Substitutions in a minibinder against a bacterial HEPN domain-containing protein

The target, a bacterial HEPN domain-containing protein or one domain of it: MPRIVSPSAAESFLFAAQGLFDGAEALEAPSSRQPLACAFLSAQALECTLKAFLSHSGMDQRQLKSIGHNLEKLWTQAASAGLVVSEHPPHWCSMLNSAHDKPYYYRYPMGLNGMVFPPLGSVISGLKNVLIQVNTVVRGEA

The starting binder, 85 residues long: MSKSEKPLKRIARLIEILKELIEAYESGDEEKIEELKAELESFYKIADFGDGSIQFTGPPSLENLKHIYRSLKFLYEEIKEKVEQ

A model of the two together, with the target as the first chain:
Amino acid sequence: MPRIVSPSAAESFLFAAQGLFDGAEALEAPSSRQPLACAFLSAQALECTLKAFLSHSGMDQRQLKSIGHNLEKLWTQAASAGLVVSEHPPHWCSMLNSAHDKPYYYRYPMGLNGMVFPPLGSVISGLKNVLIQVNTVVRGEA
Amino acid sequence: MSKSEKPLKRIARLIEILKELIEAYESGDEEKIEELKAELESFYKIADFGDGSIQFTGPPSLENLKHIYRSLKFLYEEIKEKVEQ
């Protein structure tokens, strides 16, 4: 029986990322599609996924907190730290970031009468790929 | 003409409308503002371009228009890359 130990910060972020991704994927499906909810959860899942990788790569909680919710900065720093993704954020990531990060439209939609959503299929496919890679890296292989 | 090119044409038209509307607001051209708002209404019921979507709940403020404009340019490029591949 494996010993029970406290999860690392990377494992904690990955646990959250997986749950948020599962929710976002369900809301992308044509029979239950909800663009706002899917985009909101996808942005949170991406943040947690990238923070899991950066934490695993040695970034401490103060450094992660200083980046905050900036998905583009998280993406470029993860790529620079060796995650096998494009050096520049894909357009769907930039679109999520525009509402996820300042001025935080997903959480504070004051005065917002229109919103653009990325292709949800592209979001889910791209996010799944990143999540699989980070899961492999963080869990290491036996 | 394939169906995948139709969304790009509609998004490009919307980007043009938003650009002109932002310019009209900034120049104070009230007649142009009303004209472009009326044209924008044809897009209010469009929730899905196949590979992306737009939702409007009412007439956007100038700052919201700029946000939408920037986001649409990203959406256009995302879809264009998929079509060209």
């Amino acid at each position: 029986m494996p010993r029970i130990v406290s999860p690392s910060a990377a494992e904690s972020f990955l646990f959250a990322a997986q749950g948020l991704f599962d929710g976002a994927e369900a809301l992308e499906a044509p029979s239950s599609r909800q663009p706002l909810a899917c985009a909101f959860l996808s942005a949170q899942a991406l943040e947690c996924t990238l923070k899991a990788f950066l934490s695993h790569s040695g970034m401490d909680q103060r450094q992660l907190k200083s980046i905050g919710h900036n998905l583009e900065k998280l993406w470029t720093q993860a790529a620079s730290a060796g995650l096998v993704v494009s050096e520049h954020p894909p357009h769907w990531c930039s679109m999520l970031n525009s509402a996820h990060d300042k001025p935080y439209y997903y959480r504070y939609p004051m005065g917002l009468n229109g919103m653009v959503f990325p292709p949800l299929g592209s979001v889910i496919s791209g996010l799944k790929n990143v999540l699989i890679q980070v899961n492999t890296v963080v869990r290491g292989e036996a | 003409m394939s169906k995948s090119e139709k969304p790009l044409k509609r998004i490009a038209r919307l980007i043009e409308i938003l650009k002109e509307l932002i310019e009209a607001y900034e120049s104070g051209d009230e007649e142009k503002i009303e004209e472009l708002k009326a044209e924008l209404e044809s897009f209010y019921k469009i929730a899905d371009f196949g590979d992306g979507s737009i939702q409007f709940t009412g007439p956007p403020s100038l700052e919201n228009l700029k946000h939408i404009y920037r986001s649409l340019k990203f959406l256009y490029e995302e879809i264009k890359e998929k079509v060209e591949q």

The site centres on a target strand, Gly114 to Phe117, flanked by loop residues including Leu112, Asn113, Pro118 and Pro119. Beside it lies a helical surface bearing His91, Trp92, Ser94, Met95, Ser98 and Ala99. Binder residues 53 to 56 form a strand that pairs with the target's, while the binder's third helix lies across both strand and helical surface.

Every structure here is computed, and every binding outcome is judged from those models without measurement. Each design is made from, and compared with, the best one so far, called the template.

Variant His67→Phe behaves as an improved binder in the prediction. The histidine, on the third helix, rests against target Ser98 and Tyr105. Phenylalanine keeps these and also reaches Ala99, Leu112 and Met115, suggesting that a larger nonpolar ring suits this mostly hydrophobic hollow. This design becomes the template.

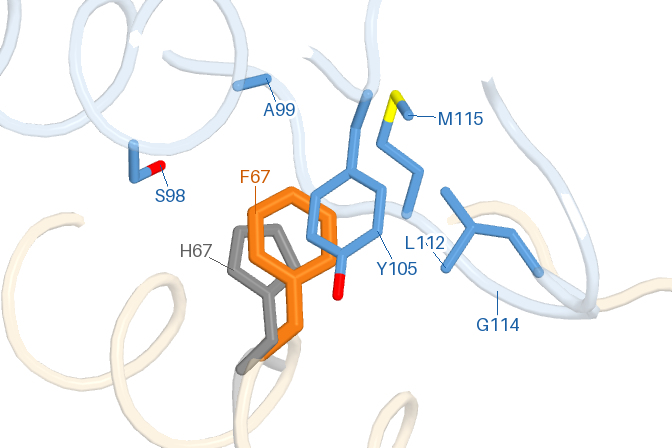
His67→Phe near target Ser98, Ala99, Tyr105, Leu112 and Met115, with the old side chain gray, the new one orange and target residues blue. Only one of the repeated predictions is pictured each time, with dashes for its possible hydrogen bonds; a bond that most other predictions lack is treated as absent in the text.

Lys3→Glu, Gln55→Val and Asn64→Gln modify the binder together, and its predicted affinity falls sharply. No reliable bound arrangement emerges. In the template, Lys3 has no lasting target contact, Gln55 pairs with target Met115, and Asn64 hydrogen-bonds to the backbone of Asn113 and Gly114. A longer amide at 64 could upset those bonds, but no single substitution can be blamed.

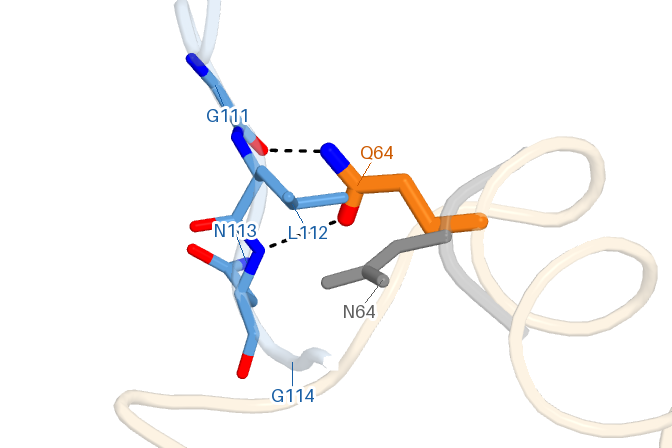
Asn64→Gln beside target residues Gly111 to Gly114.

Under Gly58→Asn, interaction with the target is predicted to be disfavoured. Either residue only grazes target Asn113 from the loop after the binder's strand, while binder Ile68 loses contact with Val116. The loop may need a backbone shape that glycine adopts more easily.

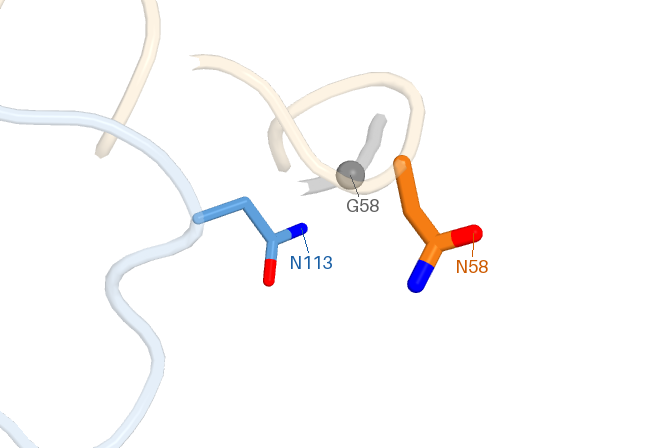
Gly58→Asn beside target Asn113.

The variant combining Gln55→Ile, Phe56→Ile and Glu78→Met is modelled as a better binder. On the strand, Ile55 keeps the backbone bond to target Met115 and the contact with Phe117, and position 56 stays peripheral. On the helix, Met78 gives up glutamate's hydrogen bonds to Trp92 and Ser122 but still lies against His91, Trp92 and Pro119. Nonpolar side chains plausibly suit these ring-rich surfaces, though the credit cannot be divided. All three substitutions enter the template.

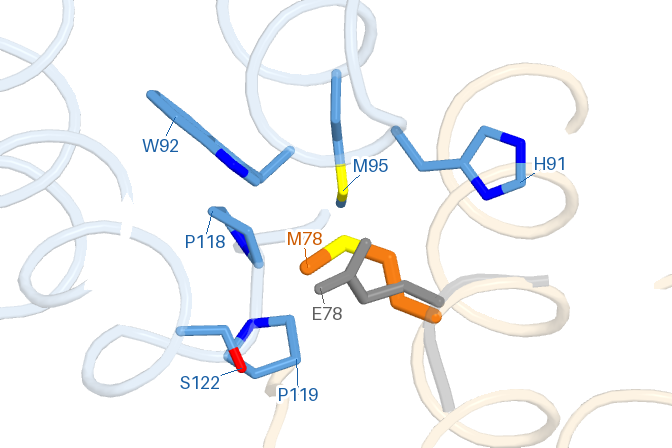
Glu78→Met among target His91, Trp92, Met95, Pro118, Pro119 and Ser122.

With Ser53→Ile, computed affinity falls. This strand residue keeps its backbone bond to target Phe117 and adds side-chain contact with Arg33, Pro35 and Phe117. The added contact brings no benefit, and the models do not show why.

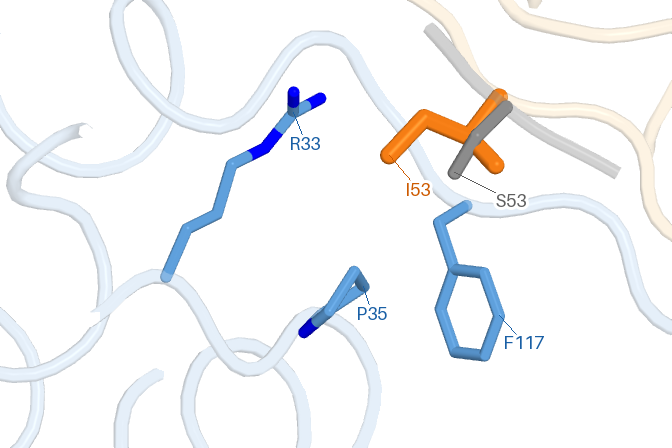
Ser53→Ile near target Arg33, Pro35 and Phe117.

Pro60→Gln is expected to disfavour the interaction. The loop proline only brushes target Asn113, whereas glutamine leans on it and bonds to its backbone. However, binder Asn64 loses its hydrogen bonds to the backbone of Asn113 and Gly114. The new bond seems a poor trade for these, and the loop may also miss proline's rigidity.

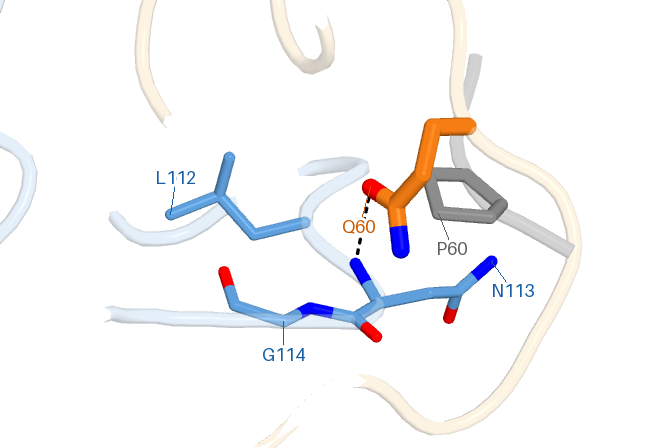
Pro60→Gln beside target Leu112, Asn113 and Gly114.

Variant Glu77→Lys is predicted to bind about as well as the template. Both helix side chains lie against target His91, and binder Phe74 now touches it too. Reversing the charge matters little, suggesting that this contact relies on the aliphatic stem the two residues share. The template keeps Glu77.

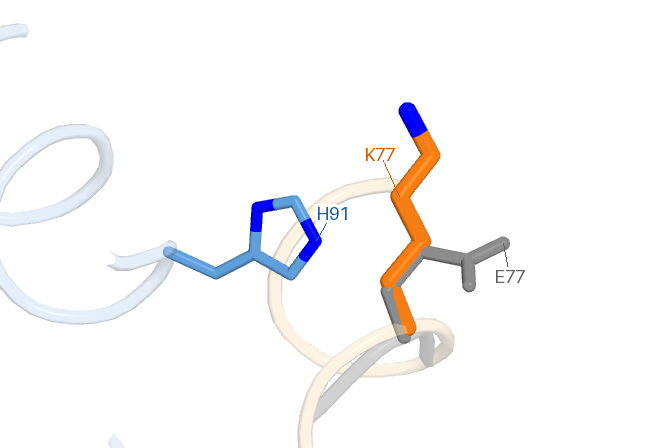
Glu77→Lys beside target His91.

The binder is next modified by Gly52→Val, and its modelled affinity drops. The glycine, just before the strand, skims target Phe117, Pro118 and Pro119. Valine settles against Pro119, and binder Ser53 gains contact with Pro35 and Phe117. These gains do not explain the result, but a branched residue may strain the turn into the strand.

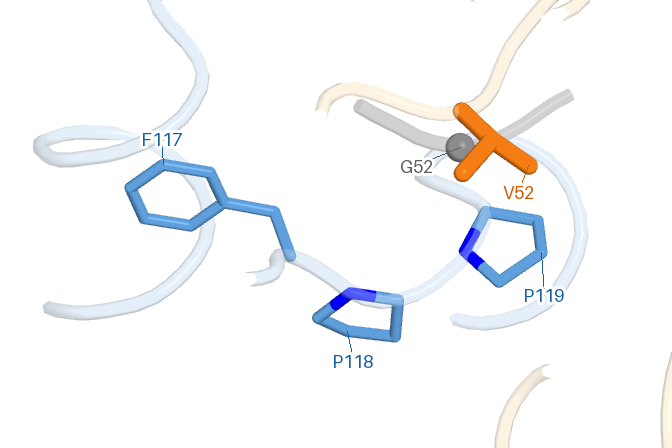
Gly52→Val near target Phe117, Pro118 and Pro119.

Under Asp51→Gly, Phe67→Met and Ser71→Asn together, the predicted interaction is essentially unaffected. Gly51 largely withdraws from target Pro119. Met67 retains Ser98 and Tyr105 but loses Ala99, Leu112 and Met115. Asn71 keeps serine's contact with Val116, adds Met95 and hydrogen-bonds to Ser98. Gains and losses may be cancelling, and the template is unchanged.

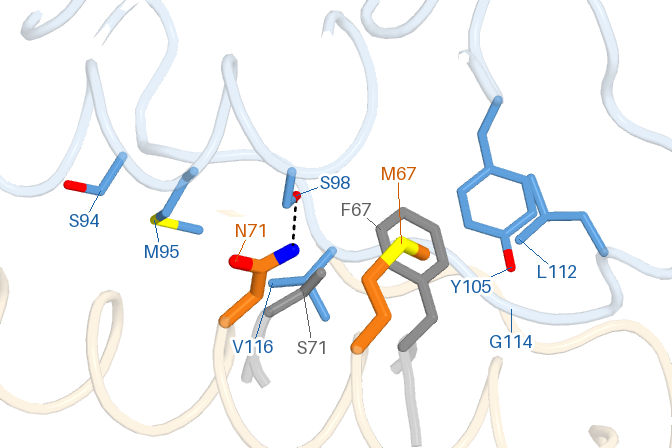
Phe67→Met and Ser71→Asn among target Ser94, Met95, Ser98, Tyr105, Leu112 and Val116.

Variant Leu75→Trp behaves as a compromised binder in the model. Tryptophan meets the same target residues as leucine, namely Met95, Val116 and Pro119. This helix position lies in the middle of the hydrophobic interface, where the much larger ring probably crowds a space that leucine already fills.

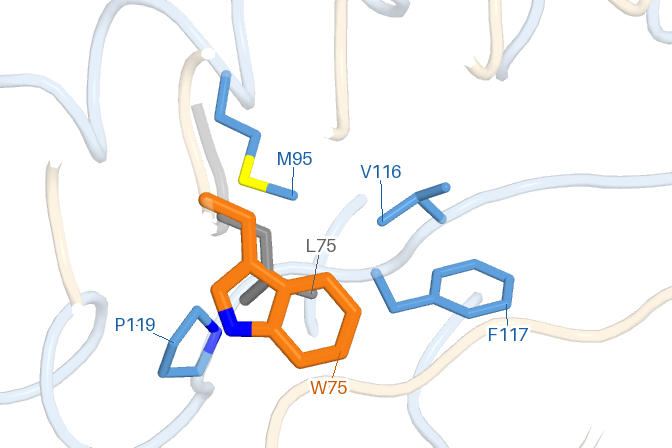
Leu75→Trp among target Met95, Val116, Phe117 and Pro119.

Glu81→Leu lowers the predicted affinity. In the template, this glutamate near the end of the helix hydrogen-bonds to target His91. Leucine cannot do so and finds no lasting contact, and binder Glu77 also parts from His91, although Phe74 meets it. A polar partner for the histidine appears useful here.

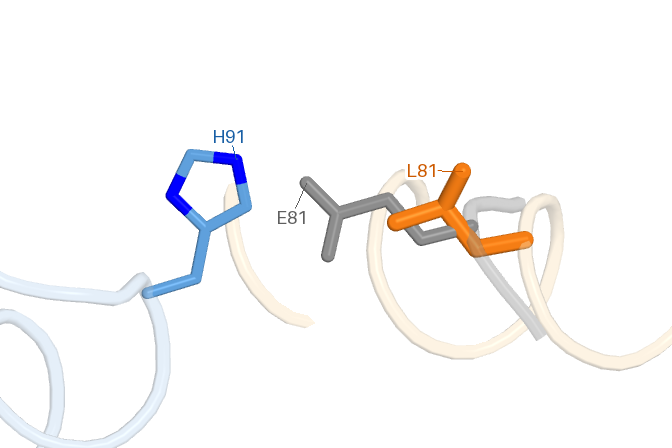
Glu81→Leu beside target His91.

With Asp51→Glu, Ser53→Leu and Ile54→Phe, the computed interaction is about as favourable as before. Glu51 still meets target Pro119, and Phe54 still meets Val116. Leu53 keeps the backbone bond to Phe117 and adds contact with Pro35 and Phe117, while binder Ile56 gains Gly114. Leucine may fit position 53 better than isoleucine did, or the other substitutions may mask a cost. None is carried forward.

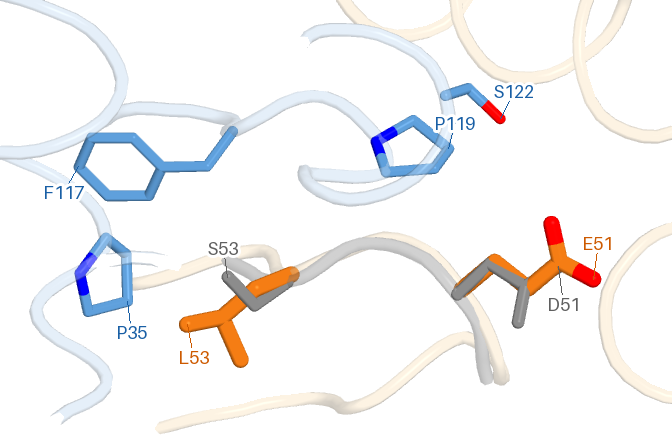
Ser53→Leu and Asp51→Glu near target Pro35, Phe117, Pro119 and Ser122.

The variant carrying Ile56→Arg, Glu77→Val and Met78→Phe is predicted to be a severely compromised binder. The complex can no longer be modelled with confidence. Arginine brings a charge to a strand position near target Asn113 and Gly114, valine is a poor helix former, and a rigid ring may not fit where Met78 lies among His91, Trp92 and Pro119. Any of these could contribute.

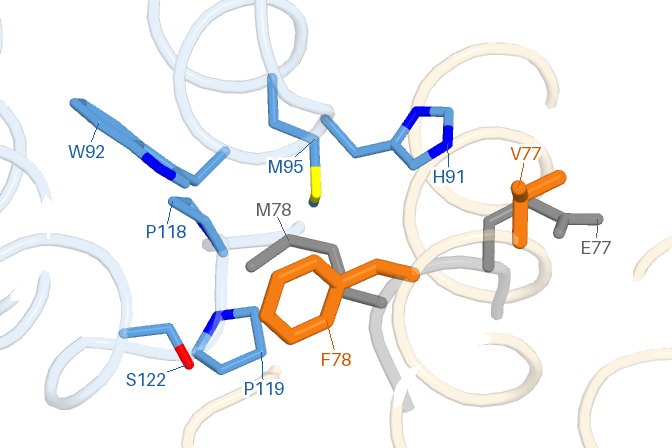
Met78→Phe and Glu77→Val near target His91, Trp92, Met95, Pro118, Pro119 and Ser122.

When Asp51→Gly is made alone, predicted affinity rises. Aspartate sits against target Pro119, whereas glycine only skirts Pro118, Pro119 and Leu120. Removing a charge from beside this nonpolar patch, or freeing the binder's loop, may account for the gain. It may also have offset losses in the earlier combination with Met67 and Asn71. Gly51 joins the template.

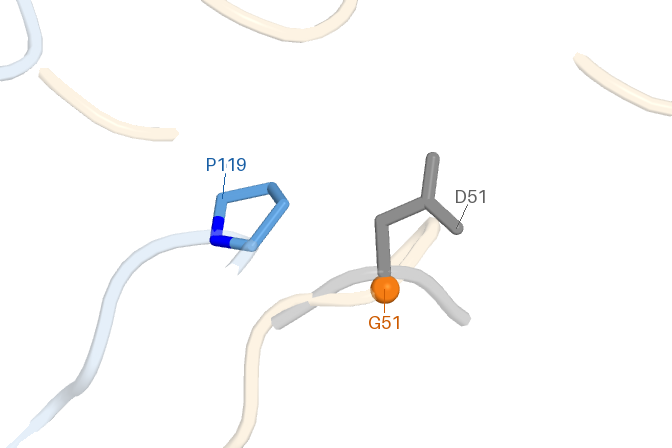
Asp51→Gly beside target Pro119.

Under Ile68→Val, the modelled interaction is disfavoured. Isoleucine reaches from the helix to both Gly114 and Val116 on the target strand, but valine reaches only Val116. Since glycine has no side chain, the binder must supply the bulk at this spot, and losing a single carbon probably leaves a gap.

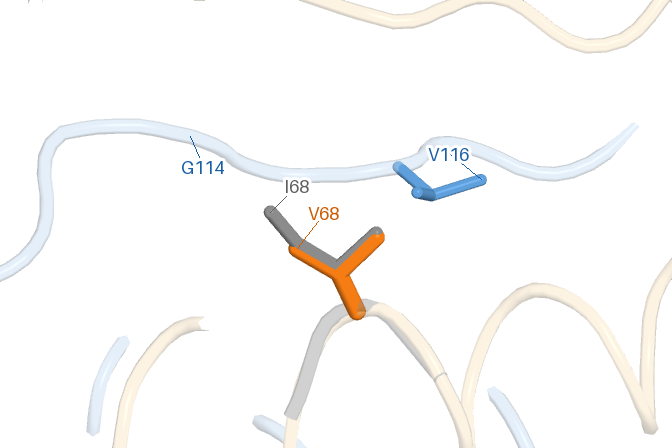
Ile68→Val against target Gly114 and Val116.

Variant Ser71→Asn, this time alone, is computed to be a weaker binder. Asparagine again keeps target Val116 and adds Met95 and a hydrogen bond to Ser98. Elsewhere, binder Met78 loses Pro118 and Glu81 loses its bond to His91. The larger polar group may be costly to bury, or may nudge the helix out of place.

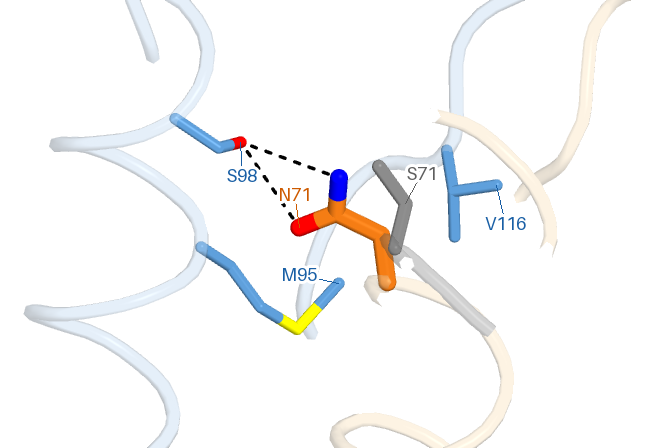
Ser71→Asn among target Met95, Ser98 and Val116.

Phe74→His reduces the expected affinity. Histidine keeps the phenyl ring's contacts with target Ser94 and Met95 and also touches and hydrogen-bonds to His91. Again, binder Glu81 loses its own bond to His91 and Met78 loses Pro118. The new bond thus comes at the expense of another, and the more polar ring probably covers Met95 less favourably.

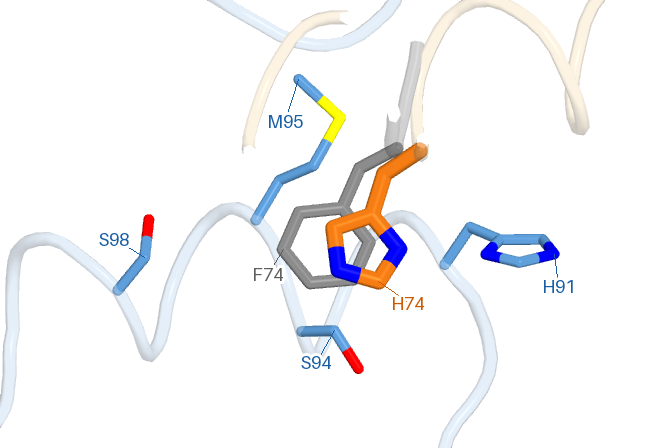
Phe74→His near target His91, Ser94, Met95 and Ser98.

Under Pro59→Arg, the predicted interaction is little changed. The loop proline's backbone hydrogen bond to target Asn113 is lost, and arginine makes only glancing contact. Binder Thr57 gains a backbone bond to the same residue, which may compensate. The template keeps Pro59.

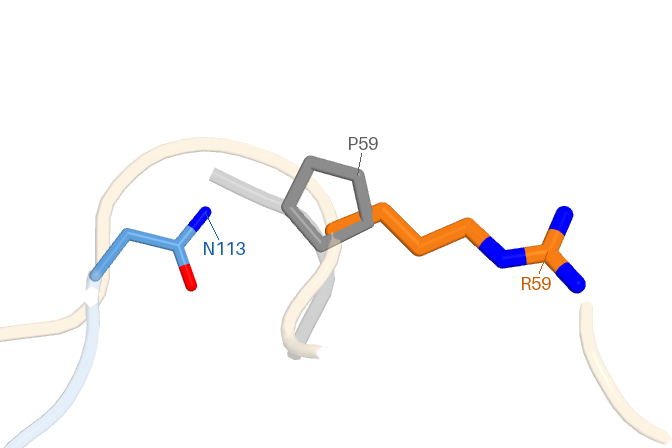
Pro59→Arg beside target Asn113.

The best design overall carries Asp51→Gly, Gln55→Ile, Phe56→Ile, Glu78→Met and His67→Phe. It is predicted to bind far better than the starting binder, with a confidently modelled interface.

Its sequence: MSKSEKPLKRIARLIEILKELIEAYESGDEEKIEELKAELESFYKIADFGGGSIIITGPPSLENLKFIYRSLKFLYEMIKEKVEQ

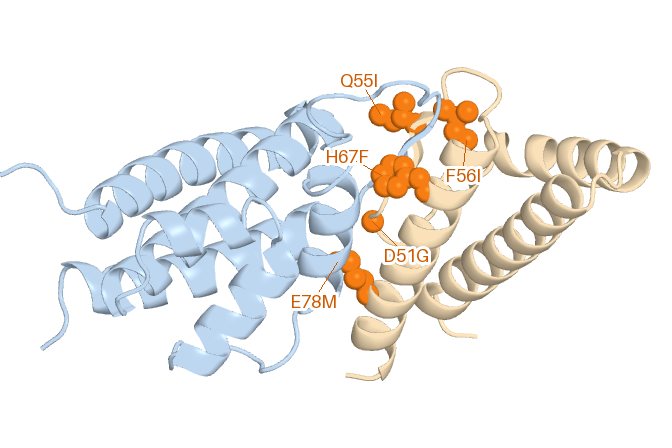
The final complex, with the target pale blue, the binder pale orange and the side chains that differ from the start as orange spheres.

Against this target, the predictions favour a binder whose backbone pairs with the exposed strand and its adjoining loop. Binder Ser53, Ile55 and Thr57 bond to target Phe117, Met115 and Asn113 respectively, and Asn64 adds hydrogen bonds to the backbone of Asn113 and Gly114. In the binder's loops, the models prefer glycine at 51, 52 and 58 and proline at 60.

The third helix does best with well-fitted nonpolar side chains: phenylalanine at 67 for the hollow by target Tyr105, Leu112 and Met115, isoleucine at 68 over Gly114 and Val116, and phenylalanine at 74 and leucine at 75 around Met95. Methionine at 78 lies against Trp92 and the neighbouring prolines, though its merit was only seen in combination. Position 71 is better left as a small serine. Polar residues belong at the rim, where Glu81 bonds to target His91 and Lys82 to Ser122, while positions 59 and 77 tolerate the changes tried.

The predictions argue against extra bulk at 75, less bulk at 68, isoleucine at 53, and new hydrogen bonds from 60, 71 or 74 that come at the cost of existing ones. More contact alone does not reliably improve predicted binding.